# Redesigning a nanobody against a Bacillales thioesterase family protein

Target, a thioesterase family protein from Bacillales: MPEVFATGYLVGLLEWACIQAINPHLDFPRELTLGTHINVSHEAATSPGLEVIVRVKLTKVDGRRLEFEVEANDGIEIISRGTHERFVVDAKRFSEKATSKVNG

Starting nanobody, numbered sequentially from its first residue: QVQLQESGGGLVQAGGSLRLSCAASGSSLSNYVVGWYRQAPGKQRELVAVILGDIKISADSVKGRFTISRDNAKNTVYLQMDSLRPEDTAVYYCNAFLFGFLDIDYWGQGTQVTVSS

Here is the predicted structure of the unmutated complex.
Amino acid sequence: MPEVFATGYLVGLLEWACIQAINPHLDFPRELTLGTHINVSHEAATSPGLEVIVRVKLTKVDGRRLEFEVEANDGIEIISRGTHERFVVDAKRFSEKATSKVNG
Amino acid sequence: QVQLQESGGGLVQAGGSLRLSCAASGSSLSNYVVGWYRQAPGKQRELVAVILGDIKISADSVKGRFTISRDNAKNTVYLQMDSLRPEDTAVYYCNAFLFGFLDIDYWGQGTQVTVSS
Repeated sequence: MPEVFATGYLVGLLEWACIQAINPHLDFPRELTLGTHINVSHEAATSPGLEVIVRVKLTKVDGRRLEFEVEANDGIEIISRGTHERFVVDAKRFSEKATSKVNG
Repeated sequence: QVQLQESGGGLVQAGGSLRLSCAASGSSLSNYVVGWYRQAPGKQRELVAVILGDIKISADSVKGRFTISRDNAKNTVYLQMDSLRPEDTAVYYCNAFLFGFLDIDYWGQGTQVTVSS
């Protein structure tokens, strides 16, 4: 069982949950958020087939910076908890900046 | 661009089972958060289950009864629905969401599931 893949996918679903929670409150898709930090505990998932429950909560808004508390459990115990930070960006402006970096 | 096609809906008696399929064309679903949502008459659309890689999330209302899975070779995501109840009656929608550089969101047309008592 590739535990590295399972951890990466769990982090991805925590990020996805934060995106889903915030997008209705933005001018989506003109405004997006970018993940800028994640700090979560390593309480391992025991199996790739294990179903998880994810909870996210927006705890701070500081200009364009957003802080979330995140938690995952498997119905038995907490398997991940911590914080995630996202930054609100204009989609067009971010896309133009990323493109100019590649064309150095 | 991904096109999603749901199938497998229909009429079933309470306690029965159905398997919904979400077949994708145009691009691989391998990097997408793929999920099933449902909308009952007069209610808001709600999440049923999502899968990314081999990690799954299910709504509390279906936990232990519904199982999401994927077949990468067929570019298809499934929802196995067991122990069906009349309250599961809804239009079920497949969604594929790709986050990263720019978020991308695709929906299928929906498939009706009707659970009779």

Every structure and every outcome below was computed; none has been measured in an experiment.

## Trial 1: L52→A + D103→E

Both replacements were made together, and predicted binding was sharply reduced, so the starting design remained the baseline. In that design L52, in CDR2, lay against the target's helix residues Y9, G12 and L13, while D103, in CDR3, made only marginal contact with I19 and L32. The model found no reliable placement for the variant, so its contacts cannot be read. Alanine offers much less hydrophobic surface than leucine, which may have contributed, but the trial does not separate the two changes.

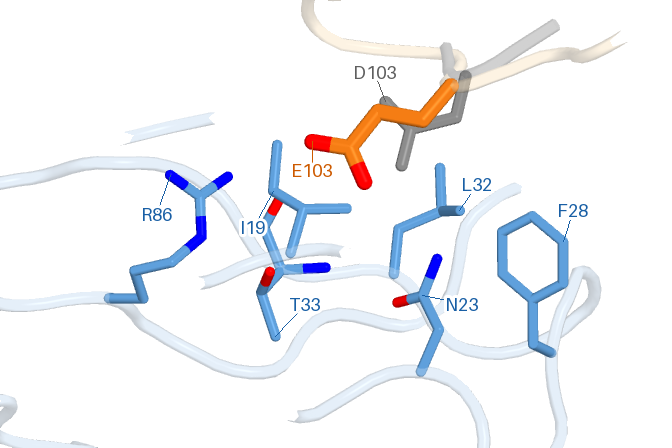
D103→E laid onto the earlier design's pose, with the old side chain gray, the new one orange and target residues, including I19, L32 and R86, blue. Throughout, dashed lines are the polar contacts of just the one model drawn; the text counts only contacts that most of the models share.

## Trial 2: D54→Y + F99→I

With this pair, the modelled interaction became much weaker, and the baseline stood. D54, in CDR2, had rested on the target's loop residue P48. F99, in CDR3, had covered G12, E15, W16 and I19 along a helix. Neither new side chain could be placed with confidence. Isoleucine lacks the aromatic ring of phenylalanine, and tyrosine replaces a small charged group with a bulky ring; either change could have mattered.

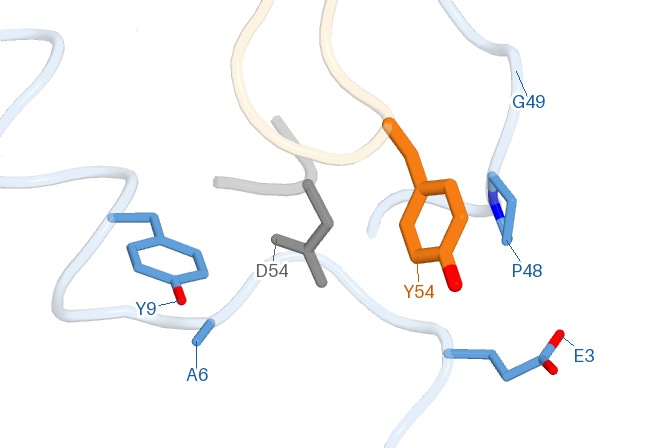
D54→Y beside target residues including Y9, P48 and G49.

## Trial 3: F101→L

This single replacement in CDR3 left predicted binding far below the baseline, which was kept. F101 had sat against F94, S95 and A98 near the target's C-terminal end. No dependable pose emerged with leucine there. Because nothing else changed, the predicted loss belongs to this position. Leucine is still hydrophobic, so the likely difference is the missing aromatic ring, which had F94 as a neighbor.

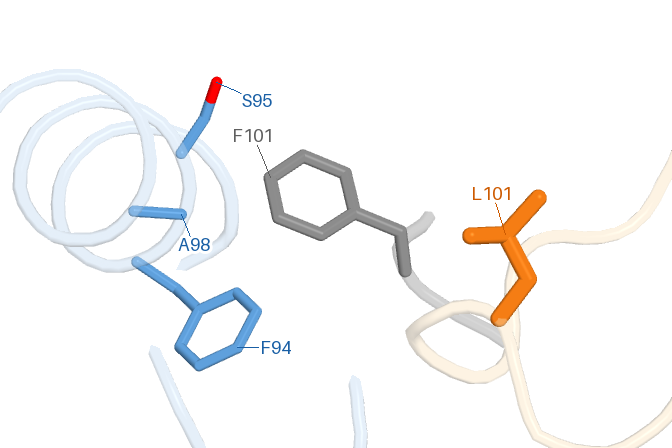
F101→L beside the target's F94, S95 and A98.

## Trial 4: F97→L + D103→E

Predicted binding was heavily reduced by this CDR3 pair, and the baseline was unchanged. F97 had packed against W16 and I19, both on a target helix, while D103 sat at the edge of I19 and L32. The model gave no trustworthy position for either new residue. Losing an aromatic ring next to W16 is a plausible cause, though the added length of glutamate was tested at the same time.

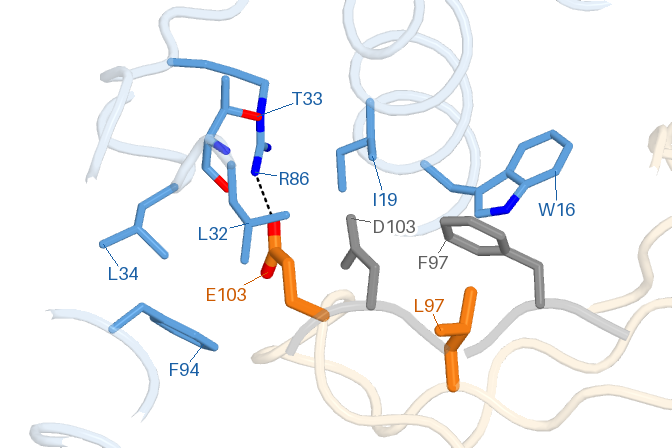
F97→L and D103→E beside target residues including W16, I19 and R86.

## Trial 5: I55→Y + I57→Y

Two tyrosines in CDR2 made the modelled interaction much weaker, and the baseline was retained. I55 had been buried among A6, Y9, L10, L13 and V52, and I57 had touched L13 and V54. The new pose was too uncertain to show where the tyrosines went. Tyrosine is larger than isoleucine and carries a polar hydroxyl, so a poor fit in this mostly greasy area is a reasonable inference.

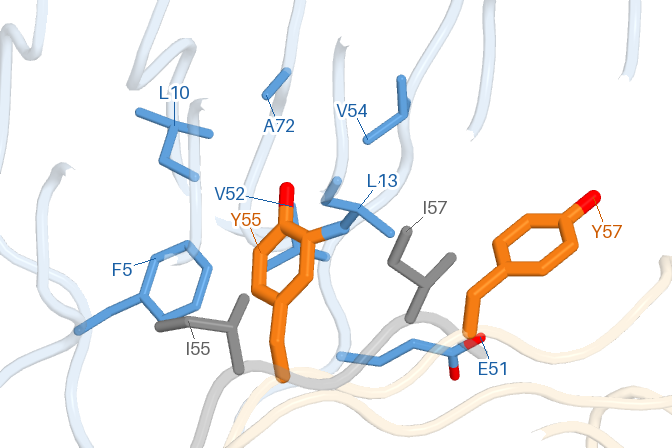
I55→Y and I57→Y beside target residues including L10, L13, V52 and V54.

## Trial 6: V33→I + F99→L

Predicted binding was improved, and both replacements were carried forward into a new baseline. I33, in CDR1, kept the contacts V33 had made with L13 and W16. L99 still lay against G12 and E15 but no longer reached W16 or I19. Elsewhere, the backbone of D54 gained a hydrogen bond with the backbone of L50 on the target. The contacts do not clearly explain the gain, and it cannot be assigned to either replacement alone.

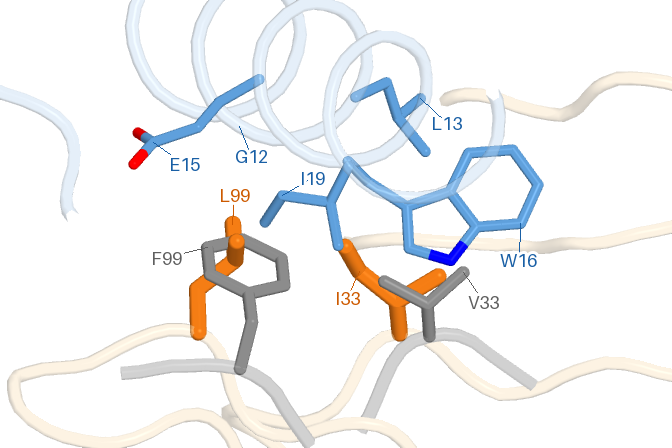
V33→I and F99→L beside target residues including G12, L13, E15 and W16.

## Trial 7: I33→L + K56→V

Measured against the new baseline, this pair sharply reduced predicted binding and was not kept. L33 touched the same L13 and W16 as I33 had. At position 56, in CDR2, the backbone hydrogen bond with V52 survived, but the one with L50 did not. Valine also removes lysine's positive charge close to the target's acidic E51, which may have weakened the fit. The trial does not isolate that effect from the change at 33.

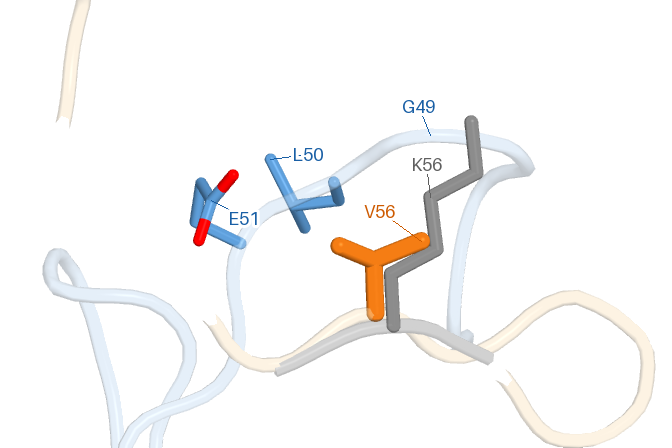
K56→V beside the target's loop residues G49, L50 and E51.

## Trial 8: I33→V + F97→Q

The modelled interaction was weaker with these two replacements, and the baseline stayed in place. V33 held on to W16 but lost L13. Q97 formed a hydrogen bond to W16, yet gave up the packing F97 had made on both W16 and I19. L99 also lost its contact with E15. One hydrogen bond probably did not repay the hydrophobic surface given up, although the shares of the two changes are unknown.

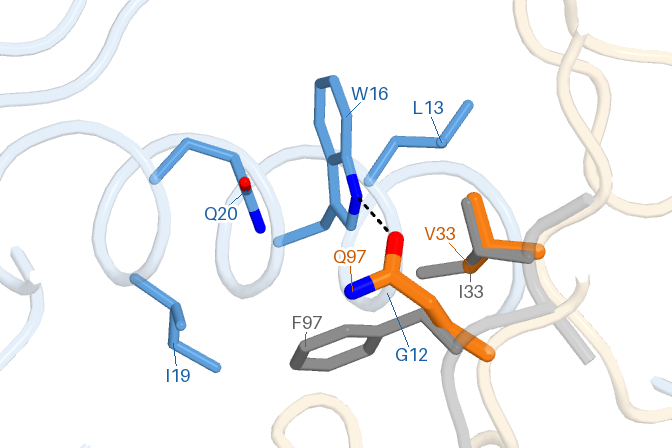
I33→V and F97→Q beside target residues including L13, W16 and I19.

## Trial 9: I33→R + G53→E

Predicted binding fell a long way with two charged side chains in place, and the baseline was kept. I33 had packed on L13 and W16; G53, in CDR2, had only brushed against Y9. The variant had no pose firm enough to interpret. Arginine's charge is poorly suited to the hydrophobic surroundings of position 33, a likely contributor, but the glutamate was introduced alongside it.

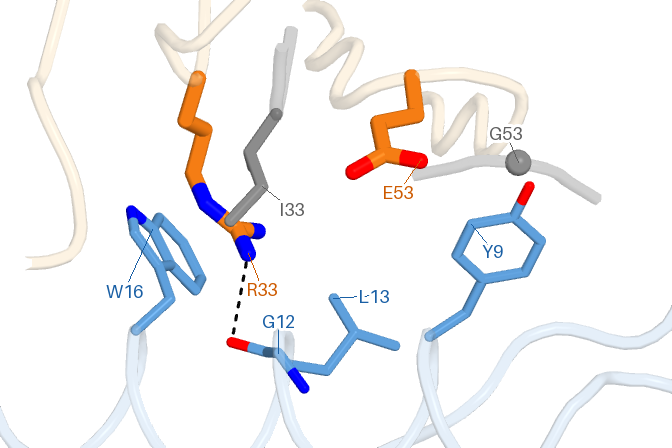
I33→R and G53→E beside the target's Y9, G12, L13 and W16.

## Trial 10: L52→R + F97→V

This combination also left the modelled interaction much weaker, so neither replacement was adopted. R52 kept contact with Y9 and L13 but lost G12. V97 made no lasting contact with the target, where F97 had covered W16 and I19. V50 did pick up L13. The smaller valine appears unable to replace phenylalanine's reach, while arginine placed a charge among largely hydrophobic neighbors; their effects cannot be separated.

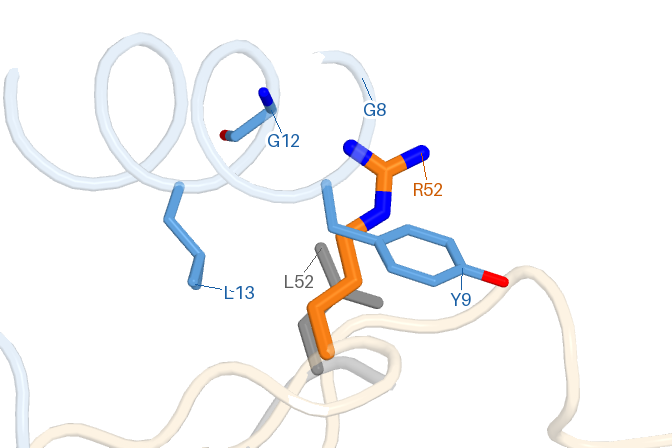
L52→R beside the target's G8, Y9, G12 and L13.

## Trial 11: I55→L + F97→Q

Predicted binding was reduced, and the baseline did not change. L55 kept Y9, L10 and L13, gained T46 and L50, and lost A6 and V52. Q97 exchanged its packing on W16 and I19 for a hydrogen bond to W16. The rearrangement spread further: L99 moved from E15 to Y9, L102 gained E15 and W16 but lost F94, and I33 lost L13. New contacts did not bring a predicted gain, perhaps because a polar side chain had replaced the aromatic one at 97.

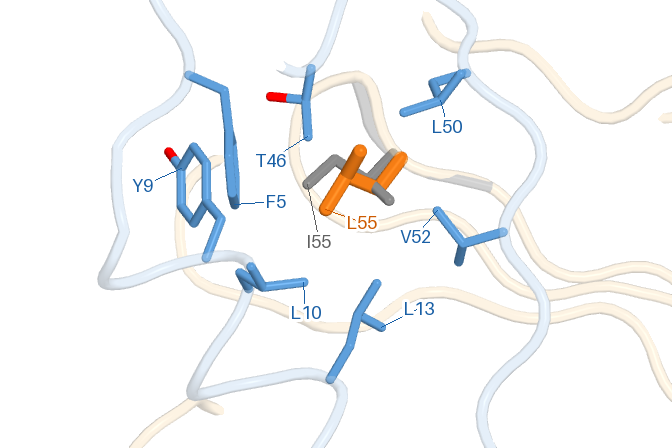
I55→L beside target residues including Y9, L10, L13, L50 and V52.

## Trial 12: S58→P + F97→Y

The modelled interaction weakened with this pair, and the baseline was retained. S58, in CDR2, had hydrogen-bonded to E51 through both its backbone and its side chain; P58 only packed against that residue. Y97 kept W16 but lost I19. I55 gained F5 and L102 gained L34, while L47 lost W16, L52 lost G12 and D54 lost its backbone bond with L50. Proline has no side-chain hydroxyl to bond with E51, which probably contributed.

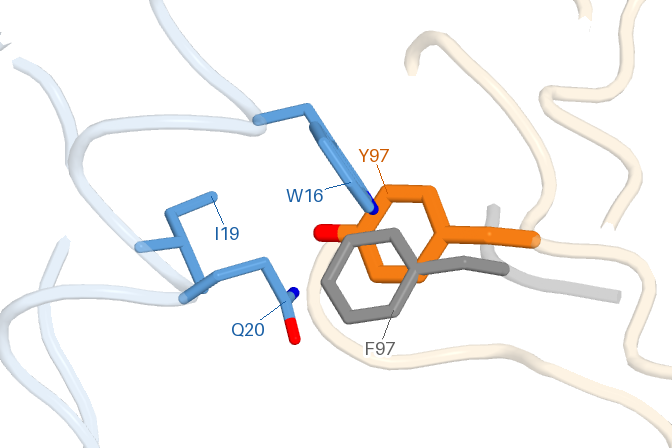
F97→Y beside the target's W16, I19 and Q20.

## Trial 13: L99→I + D103→E

Predicted binding was essentially unchanged, and the existing baseline was kept. I99 held E15, lost G12 and picked up W16 and I19. E103 packed on I19 and formed a salt bridge with R86, a target residue D103 had barely approached. Against these gains, L102 lost F94. Opposite charges suit the pairing of E103 with R86, but the model showed no net benefit from the two replacements together.

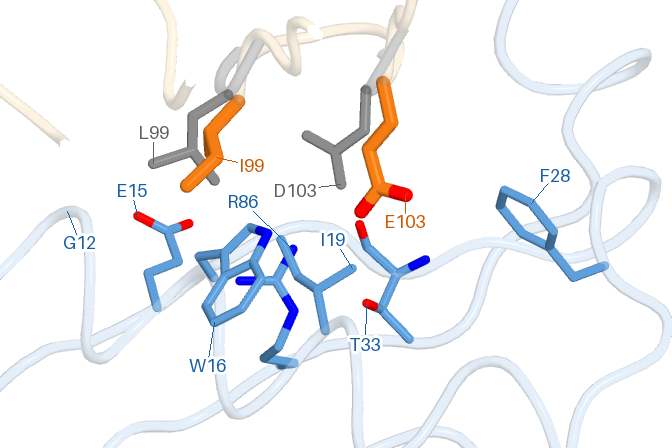
L99→I and D103→E beside target residues including E15, W16, I19 and R86.

## Trial 14: L52→H

This lone replacement improved predicted binding, and H52 was carried forward into the baseline. Histidine touched the same three target residues as leucine had: Y9, G12 and L13. It is more polar than leucine and has an aromatic ring, but the contact pattern does not show why it should be favored. The gain can be credited to this position; its cause remains open.

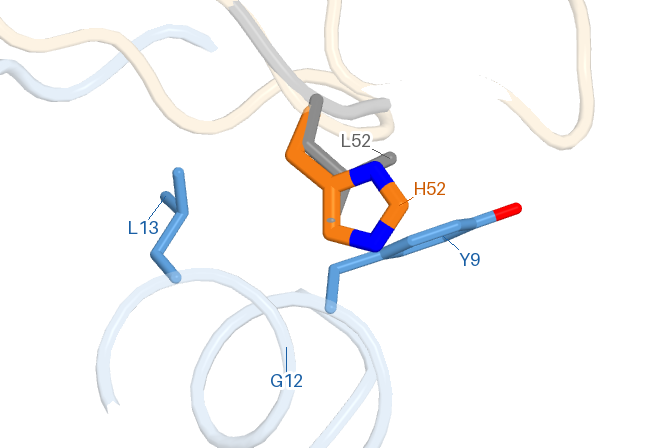
L52→H beside the target's Y9, G12 and L13.

## Trial 15: G53→E

On its own, this replacement reduced predicted binding, and G53 was kept. Glycine had barely met Y9, whereas E53 packed against it. More contact therefore came with a weaker modelled interaction. A plausible reason is that glutamate brought a negative charge to an aromatic neighbor without gaining a positively charged partner.

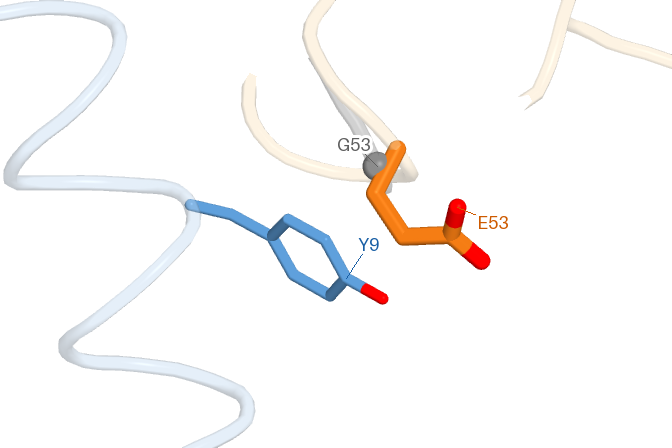
G53→E beside the target's Y9.

## Trial 16: V50→I + F97→N

Predicted binding was strongly reduced, and the baseline stood. V50, in CDR2, had packed on W16, and F97 on W16 and I19. The model could not settle the variant into a credible pose. Asparagine is small and polar, a poor substitute for phenylalanine's hydrophobic ring, and this may have outweighed the modest change from valine to isoleucine, though the pair was not separated.

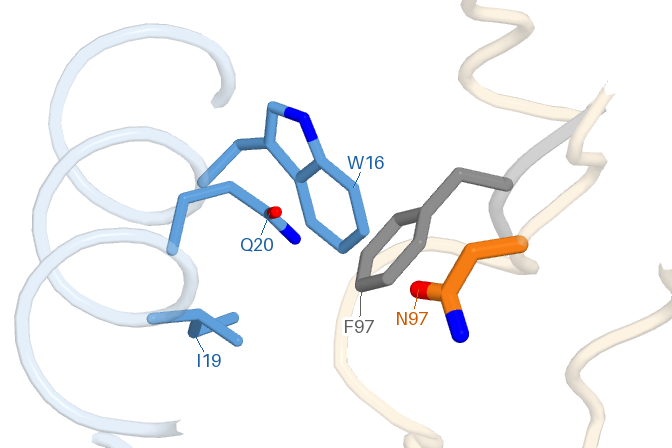
F97→N beside the target's W16, I19 and Q20.

## The final design

The best design carried V33→I, F99→L and L52→H, and its predicted binding was far better than the starting nanobody's. Confidence in its modelled interface was moderate.

Final nanobody: QVQLQESGGGLVQAGGSLRLSCAASGSSLSNYIVGWYRQAPGKQRELVAVIHGDIKISADSVKGRFTISRDNAKNTVYLQMDSLRPEDTAVYYCNAFLLGFLDIDYWGQGTQVTVSS

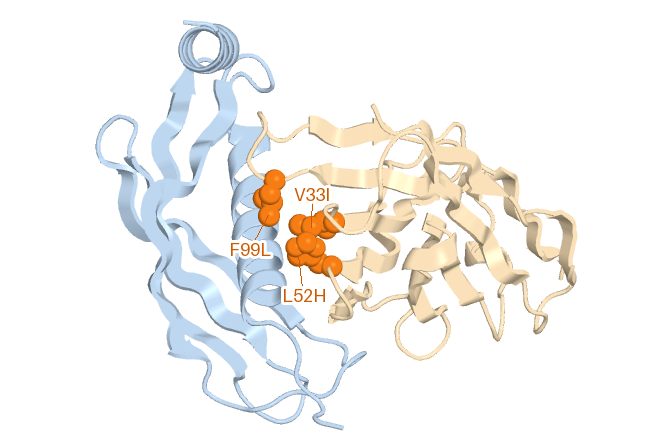
The whole final complex, with the target pale blue, the binder pale orange and the replaced side chains at 33, 52 and 99 shown as orange spheres.

## What this target wants from a binder

The predictions favor a hydrophobic core against the target's Y9, L10, L13, W16 and I19. Binder position 97 should stay phenylalanine: leucine, glutamine, valine, tyrosine and asparagine all appeared in weaker variants, though always with a second change. F101 has the clearest support, since leucine alone caused a large predicted loss.

Position 33 suits a compact hydrophobic residue, with isoleucine the choice carried forward; arginine is best avoided, although it was never tested alone. At 55, isoleucine is the safer choice, as both alternatives came in weaker pairs. Position 99 is more tolerant: leucine was carried forward, and isoleucine, paired with D103→E, left the prediction unchanged.

Histidine is favored at 52 for reasons the contacts do not reveal. Glycine is preferred at 53, where glutamate alone was unfavorable. Around the target's E51, keeping K56 and the hydrogen-bonding S58 is prudent, though their replacements were tested only in pairs. An acidic residue at 103 can pair with R86, but lengthening it brought no demonstrated gain.

The broader lesson is that extra contacts, or a single new hydrogen bond, did not reliably strengthen the modelled interaction. Fit and side-chain character deserve as much attention as contact itself.